The site considered here, on a group-specific protein from the Bacillus cereus group, poses a mixed chemical problem. Its helices present aliphatic, sulfur-containing and aromatic side chains, bordered by acidic residues and a largely acidic loop. A binder has to cover the nonpolar surface while leaving the nearby charged and polar groups with partners or access to water. The binder is a nanobody (VHH) of 122 residues. All structures and effects described here come from a structural model and, although plausible, remain untested predictions.

Target sequence: MLYKNLNWTLQRSIRMCVRRTMVTLLNNADYRFLEEGVSIVTDSFVCQVVADMMEERSFQGWSQFDFEIDDVEMKELIQKIEHSMRKRNSTLKQRNYYRRLLIDLRLNEDIPTDYLYMKKRLREMQAVKKELKRKEMEKKPATFTEIQKLKKM

Starting nanobody: QVQLQESGGGLVQPGGSLRLSCSASGSALSGNPVGWYRQALGKQRELVANIRGSGSTDYIDSVKGRFTISRDNAKNMVYLQMNSLKPEDTAVYFCNAWVYSGRSPRDLKVYWGQGTQVTVSS

Predicted starting complex, target first:
Amino acid sequence: MLYKNLNWTLQRSIRMCVRRTMVTLLNNADYRFLEEGVSIVTDSFVCQVVADMMEERSFQGWSQFDFEIDDVEMKELIQKIEHSMRKRNSTLKQRNYYRRLLIDLRLNEDIPTDYLYMKKRLREMQAVKKELKRKEMEKKPATFTEIQKLKKM
Amino acid sequence: QVQLQESGGGLVQPGGSLRLSCSASGSALSGNPVGWYRQALGKQRELVANIRGSGSTDYIDSVKGRFTISRDNAKNMVYLQMNSLKPEDTAVYFCNAWVYSGRSPRDLKVYWGQGTQVTVSS
Repeated sequence: MLYKNLNWTLQRSIRMCVRRTMVTLLNNADYRFLEEGVSIVTDSFVCQVVADMMEERSFQGWSQFDFEIDDVEMKELIQKIEHSMRKRNSTLKQRNYYRRLLIDLRLNEDIPTDYLYMKKRLREMQAVKKELKRKEMEKKPATFTEIQKLKKM
Repeated sequence: QVQLQESGGGLVQPGGSLRLSCSASGSALSGNPVGWYRQALGKQRELVANIRGSGSTDYIDSVKGRFTISRDNAKNMVYLQMNSLKPEDTAVYFCNAWVYSGRSPRDLKVYWGQGTQVTVSS
């Protein structure tokens, strides 16, 4: 039985597992794969998502259903999930934190409407802020080059 | 086409041991999730043990400490070592594997063996 023909509850369970797997992969990489407006869904990414979802305990509960997901359908599912993730609205807390980081780092940029790219930028700014604090404790002045790396990102 | 086959079932007295084997055509078991399931007469098929591509394993509570699932990638085999067998372990035992590797197309699909009978009787 093809994935499309499964009942809604099972389709949703599989989709939620794929989404969870994708989020874990993105978090583990600190969102480094992300560029605004560029899909992350390569053949290598699809293979990694499938491999990781097969490690999930919820995956084994599906063995009693005689279904299959072809490679095209899997890629389309992952692409739709990526699109949905990028269209997600940021929370007020996330936007306030983003603005605070911009002020702390003396950056002048808009908060991205692409939710995944916004998450990448947060991780990048957090890392630079942490490095600047570390250099301040070593009594080394923050360098122009470190701030310029953020502006070029 | 992946084909799975179980072997090693039989009749054994309570407290005895059996080792079930699962083989597959090609290299379908290596690196893929493989599970052992059992179906007693008049009951639904249930998971017994599984081994994932990482080597991580899970067991149902009633077999923990008595059963061990293992994999030999060089032989493309998965085993279920069954010790301290009880009459309630009597069932047809099935292996399965989830496969996402193939030449074309790469479909994510589960494959089942035909089953092997295990009977524990005093």

Numbering is sequential along each chain and follows no antibody scheme. In the starting design, the first running best, CDR3 residues Trp98, Tyr100 and Leu108 cover a target surface that includes Val50, Met54, Phe59 and Trp62. The CDR3 backbone hydrogen-bonds to target Ile69 and Asp71, while CDR2 meets target Glu55, Arg57 and Gln60.

## Candidate 1

Tryptophan 98 is changed to serine, arginine 106 to glutamine, leucine 108 to methionine and lysine 109 to asparagine. The predicted effect is strongly negative, and the nanobody can no longer be placed reliably. The original residues cover the nonpolar patch around target Phe59 and form salt bridges to target Asp71 and Glu68. Packing and charge pairing change together, so their contributions cannot be separated.

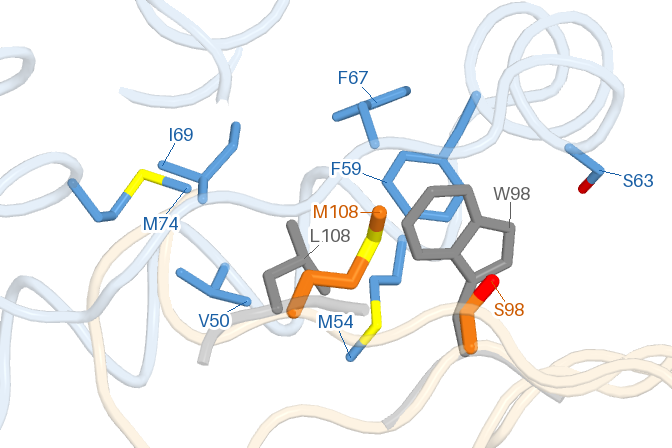
Leucine 108 to methionine and tryptophan 98 to serine on the earlier pose, with old side chains gray, new ones orange and target residues, including Met54 and Phe59, blue. These views use one predicted model apiece and draw its polar contacts as dashes; the text counts only contacts that most of the models share.

## Candidate 2

This candidate takes asparagine 50 to leucine, arginine 52 to tryptophan, tyrosine 100 to isoleucine and arginine 106 to tyrosine, with a negative predicted effect. Their contacts with target Gln60, Glu55, Cys47 and Asp71 give way to a different pose, in which binder Leu50 and Trp52 lie against target Lys133. Removing several polar partners at once may erase the preference for the original site.

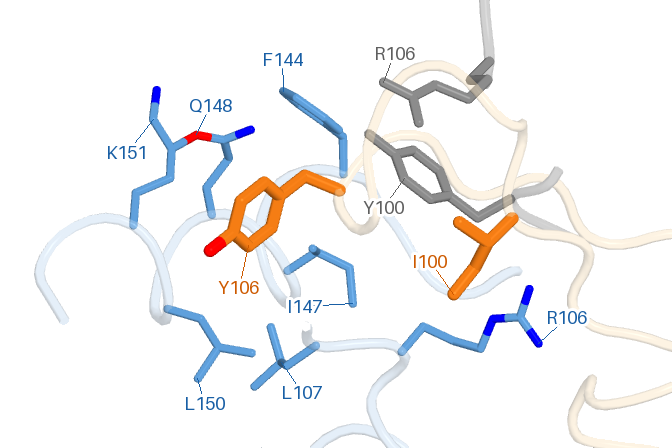
Arginine 106 to tyrosine and tyrosine 100 to isoleucine near the target's Arg106, Leu107 and Phe144, with the old binder overlaid on the new pose.

## Candidate 3

For leucine 108 to glycine alone, the predicted effect is strongly negative. The leucine sits among target Val50, Met54, Phe59 and Ile69, pairing its backbone with that of Ile69, whereas the variant has no dependable binding geometry. Glycine can still form backbone hydrogen bonds, so the likely causes are the missing nonpolar side chain and a more flexible loop.

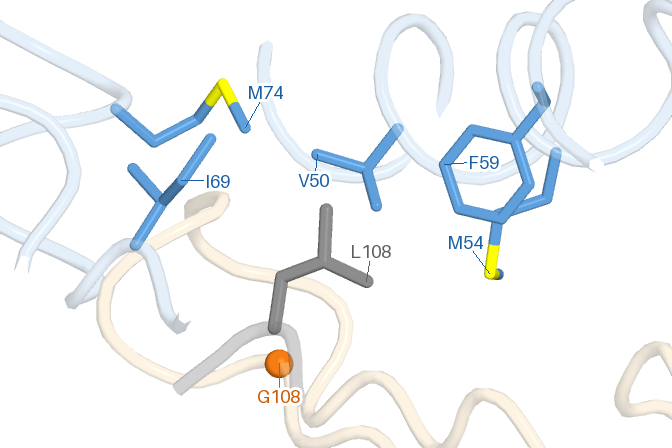
Leucine 108 to glycine on the earlier pose, among target Val50, Met54, Phe59 and Ile69.

## Candidate 4

Changing lysine 109 to arginine has a neutral predicted effect, and lysine is retained. Either side chain rests on target Glu68 and forms a salt bridge with it, suggesting that the two long cations are interchangeable here.

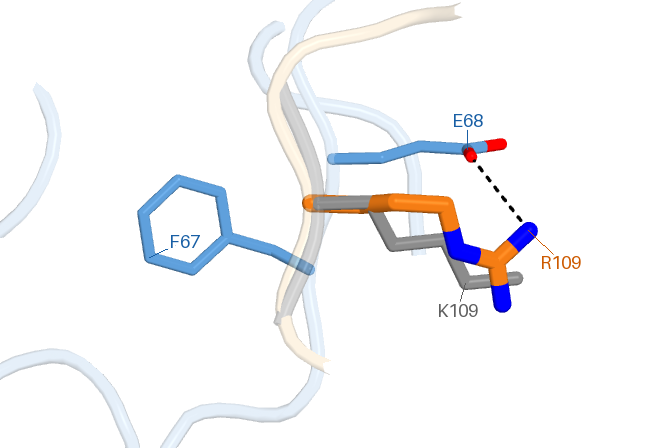
Lysine 109 to arginine beside target Phe67 and Glu68.

## Candidate 5

The substitution of valine 99 to serine, in CDR3, has a positive predicted effect and gives a new running best. Neither residue keeps a steady contact with the target. Elsewhere, binder Tyr100 gains packing against target Ala51 and a hydrogen bond to the Cys47 backbone, while binder Trp98 loses its contact with target Phe67 and its hydrogen bond to Ser63. The benefit seems indirect, perhaps because removing a β-branched side chain lets the loop settle differently.

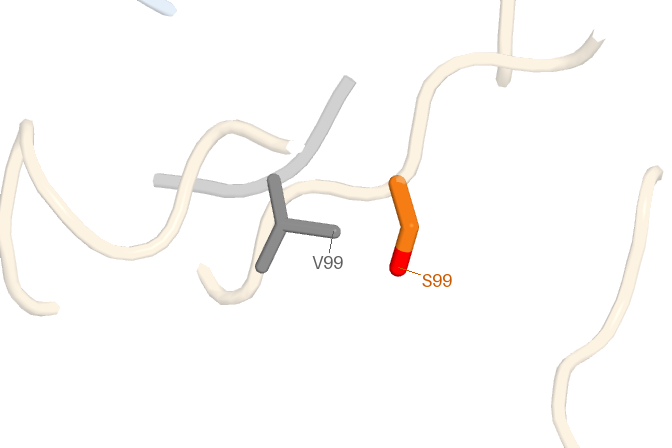
Valine 99 to serine, with no target residue near enough to be drawn.

## Candidate 6

Glycine 35 to aspartate is combined with asparagine 96 to aspartate, tyrosine 100 to leucine and serine 104 to valine. Their predicted effect is strongly negative, with no trustworthy pose. In the running best, binder Asn96, Tyr100 and Ser104 hydrogen-bond to target Ser63, Cys47 and Asp71, respectively. Removing donors while adding carboxylates to the partner of an acidic site is a plausible joint cause.

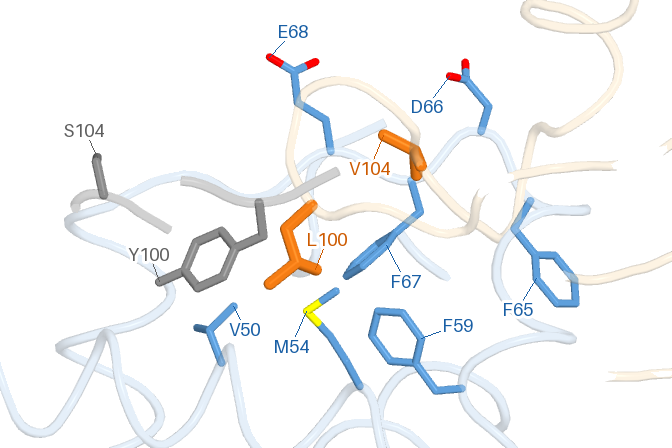
Tyrosine 100 to leucine and serine 104 to valine on the earlier pose, with target Val50, Met54, Phe59 and Phe67.

## Candidate 7

The substitutions here all lie in CDR3: glycine 102 to tryptophan, arginine 103 to serine, aspartate 107 to isoleucine and lysine 109 to arginine. The predicted effect is positive, and all are carried forward. Binder Asp107 and Lys109 lack steady contacts in the preceding design, but Ile107 now lies across target Glu68 and Asp70, and binder Arg109 forms a salt bridge with Glu68. Positions 102 and 103 make no lasting contact. Removing a negative charge beside the acidic loop may help, although no substitution can be credited alone.

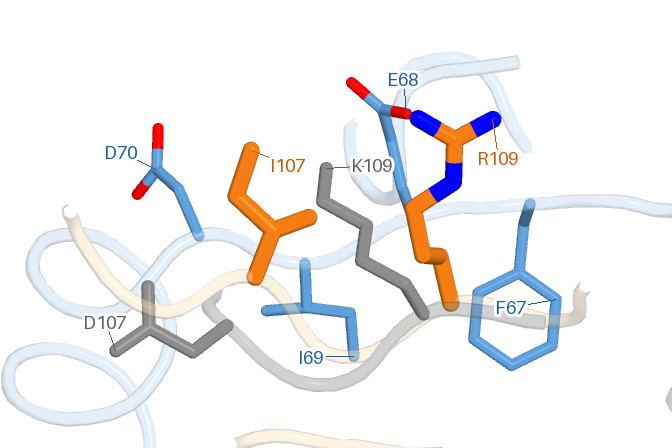
Aspartate 107 to isoleucine and lysine 109 to arginine beside target Glu68 and Asp70, with the old binder overlaid on the new pose.

## Candidate 8

When leucine 108 is changed to valine, the predicted effect is strongly negative. The backbone hydrogen bond to target Ile69 survives, but packing against target Val50, Met54, Phe59, Ile69 and Met74 disappears. Valine is one carbon shorter and branches closer to the backbone, so hydrophobicity appears insufficient without the reach to enter this pocket.

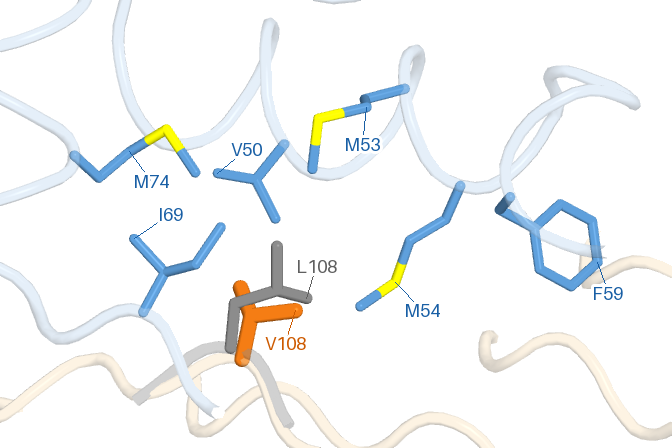
Leucine 108 to valine among target Val50, Met54, Phe59, Ile69 and Met74.

## Candidate 9

Tyrosine 100 to aspartate together with arginine 106 to leucine gives a strongly negative predicted effect. The tyrosine covers target Val46, Cys47, Val50 and Asp71, none of which the aspartate holds, while binder Leu106 preserves the backbone bond to Asp71. A short carboxylate seems ill suited to a nonpolar surface edged by an acid, but the loss of arginine may also contribute.

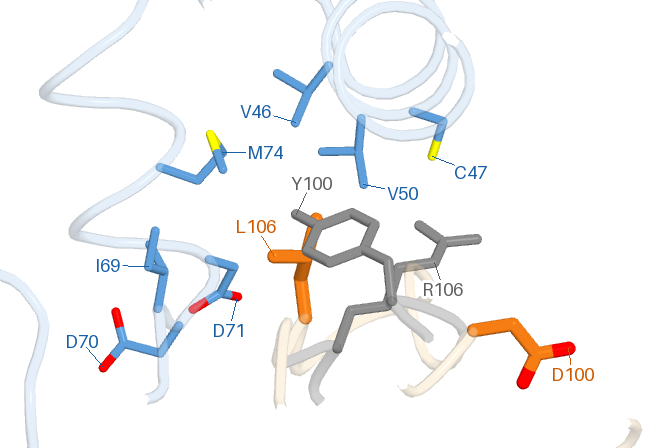
Arginine 106 to leucine and tyrosine 100 to aspartate near target Val46, Cys47, Val50 and Asp71.

## Candidate 10

Arginine 106 is changed to isoleucine on its own, and the predicted effect is strongly negative. The arginine lies against target Cys47 and pairs its backbone with target Asp71. Isoleucine instead meets target Glu68 and Asp70, and binder Pro105 takes over the backbone bond. The loop thus appears to slip along the target, with binder Tyr100 also losing contact with target Val46 and Asp71.

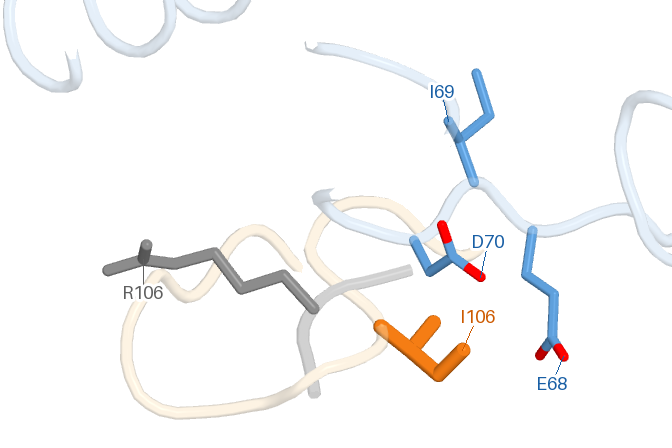
Arginine 106 to isoleucine beside target Glu68, Ile69 and Asp70, with the old binder overlaid on the new pose.

## Candidate 11

This candidate carries glycine 53 to lysine, tryptophan 98 to phenylalanine, tyrosine 100 to glycine and leucine 108 to phenylalanine. Its predicted effect is strongly negative, and its position on the target is uncertain. The tyrosine ring over target Val50 is gone, phenylalanine cannot reproduce the tryptophan's hydrogen bond to target Ser63, and a rigid ring may fit the leucine pocket poorly. Any of these, or the lysine, could be responsible.

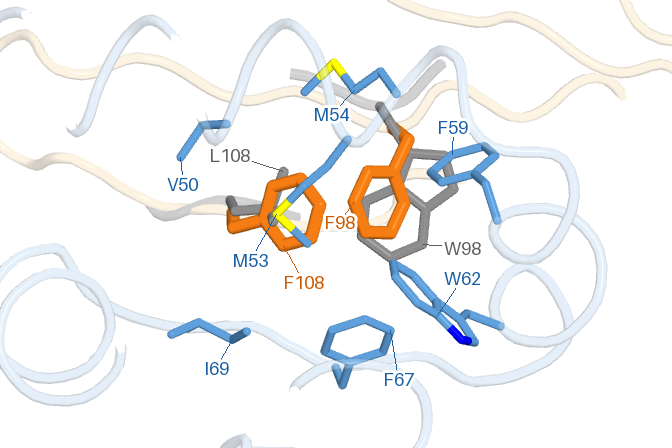
Leucine 108 and tryptophan 98, each changed to phenylalanine, with target Met54, Phe59, Trp62 and Phe67.

## Candidate 12

Glycine 53 to proline is paired with isoleucine 107 to threonine. With a positive predicted effect, this becomes the running best. Glycine offers a backbone hydrogen bond to target Glu55, whereas proline sets its ring against Met54 and Glu55. Binder Arg52 gains a salt bridge to that glutamate, and binder Trp98 a hydrogen bond to the target Phe59 backbone. Threonine keeps the contacts with target Glu68 and Asp70. A stiffer CDR2 and a more polar residue beside the acids are both reasonable explanations.

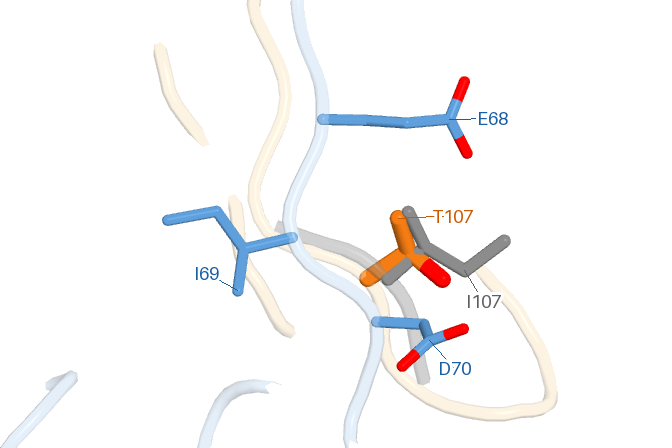
Isoleucine 107 to threonine beside target Glu68, Ile69 and Asp70.

## Candidate 13

For serine 99 to valine with tryptophan 102 to phenylalanine, the predicted effect is negative. Position 99 only grazes target Met54 in either form, and position 102 has no persistent contact, so the local contacts explain little. Binder Leu108 does lose its packing against target Met74. The result agrees with the earlier preference for serine at 99, without excluding a role for 102.

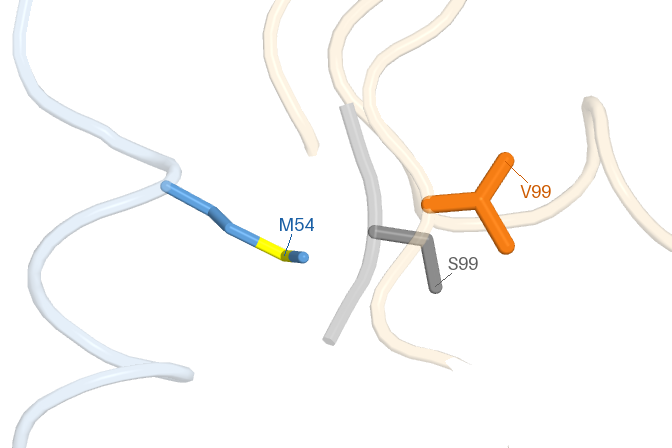
Serine 99 to valine near target Met54.

## Candidate 14

The single substitution of serine 104 to proline has a strongly negative predicted effect. Neither residue engages the target steadily, yet binder Trp98 loses its bond to the target Phe59 backbone and binder Thr107 leaves target Asp70. A salt bridge gained between binder Arg106 and target Asp71 evidently does not compensate. Proline restricts the backbone and lacks an amide hydrogen, which may distort CDR3.

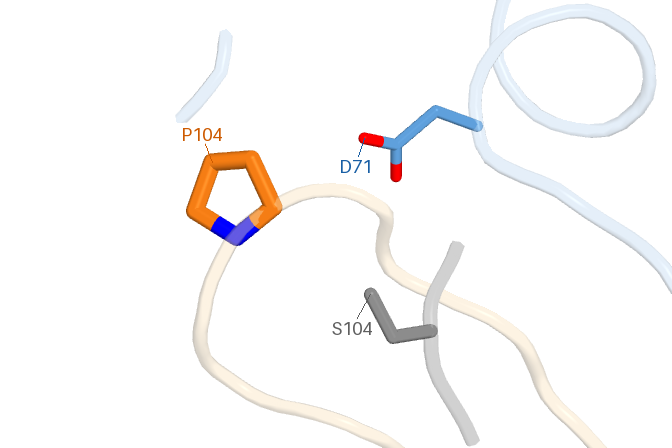
Serine 104 to proline near target Asp71, with the old binder overlaid on the new pose.

## Candidate 15

Proline 33 is changed to leucine, serine 54 to tyrosine, asparagine 96 to histidine and tryptophan 98 to serine. The predicted effect is strongly negative, and the pose shifts. Where tryptophan spans target Phe59, Trp62, Ser63 and Phe67, serine merely brushes Met54. The hydrogen bonds from binder positions 54 and 96 to target Glu55 and Ser63 also vanish, so several losses probably act together.

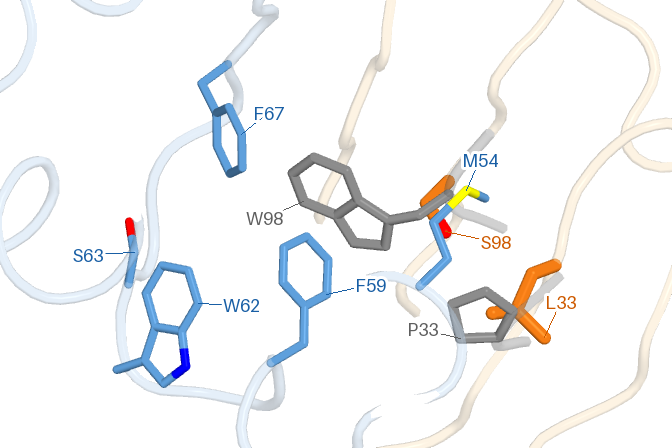
Tryptophan 98 to serine and proline 33 to leucine near target Met54, Phe59, Trp62 and Phe67.

## Candidate 16

Glycine 31 to glutamate and aspartate 58 to asparagine are together neutral in predicted effect, leaving the running best unchanged. Position 31 remains at the fringe of target Met54. Position 58 exchanges a salt bridge with target Arg57 for a hydrogen bond to Gln60, and binder Arg52 loses its salt bridge to target Glu55. These ion pairs therefore seem replaceable.

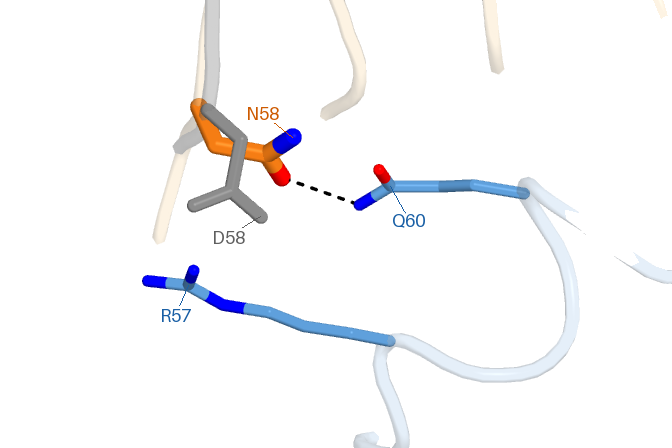
Aspartate 58 to asparagine with target Arg57 and Gln60.

## Candidate 17

Asparagine 50 to arginine, arginine 52 to lysine, serine 54 to threonine and leucine 108 to proline together have a strongly negative predicted effect. No well-defined complex emerges. The original CDR2 residues hydrogen-bond to target Gln60 and Glu55, and the leucine pairs with the target Ile69 backbone. Proline can neither donate a backbone hydrogen bond nor match leucine's reach, though its share of the outcome is not isolated.

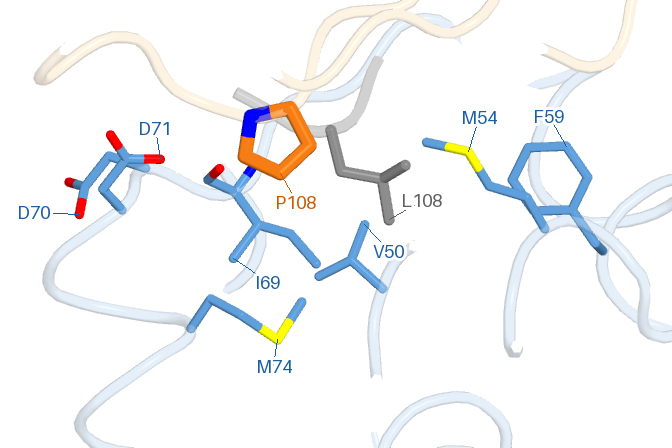
Leucine 108 to proline among target Val50, Phe59, Ile69 and Met74.

## The resulting design and its interface

The best design overall is candidate 12, whose predicted effect relative to the start is strongly positive and whose interface is modelled with confidence. It carries glycine 53 to proline, valine 99 to serine, glycine 102 to tryptophan, arginine 103 to serine, aspartate 107 to threonine and lysine 109 to arginine.

Final nanobody: QVQLQESGGGLVQPGGSLRLSCSASGSALSGNPVGWYRQALGKQRELVANIRPSGSTDYIDSVKGRFTISRDNAKNMVYLQMNSLKPEDTAVYFCNAWSYSWSSPRTLRVYWGQGTQVTVSS

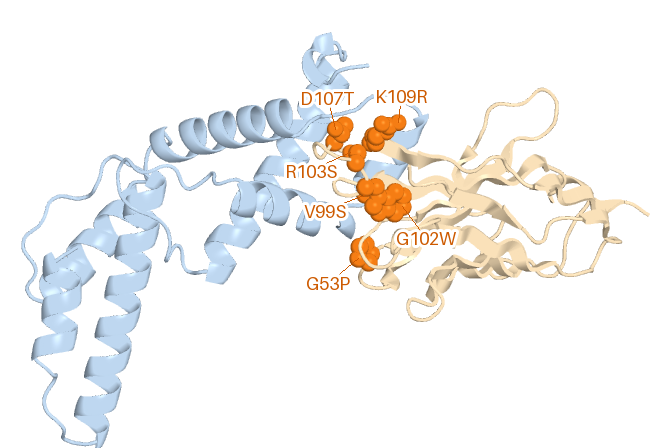
The whole final complex, with the target pale blue, the binder pale orange and side chains that differ from the start as orange spheres.

The predictions favor an interface carried by CDR3. The clearest preference is for leucine at binder position 108, reaching toward target Phe59, Ile69 and Met74, and for arginine over isoleucine at 106, which keeps its backbone paired with target Asp71. Large aromatics at binder positions 98 and 100 cover the helical surface, although the evidence for them comes from combined substitutions. Around this core, the favored binder has serine at 99, an uncharged residue at 107, either lysine or arginine at 109, and proline at 53 amid polar CDR2 partners for target Glu55 and Gln60. The predictions argue against shortening the side chain at 108, placing proline at 104 and, less directly, removing the aromatic rings or adding carboxylates that face this acidic site.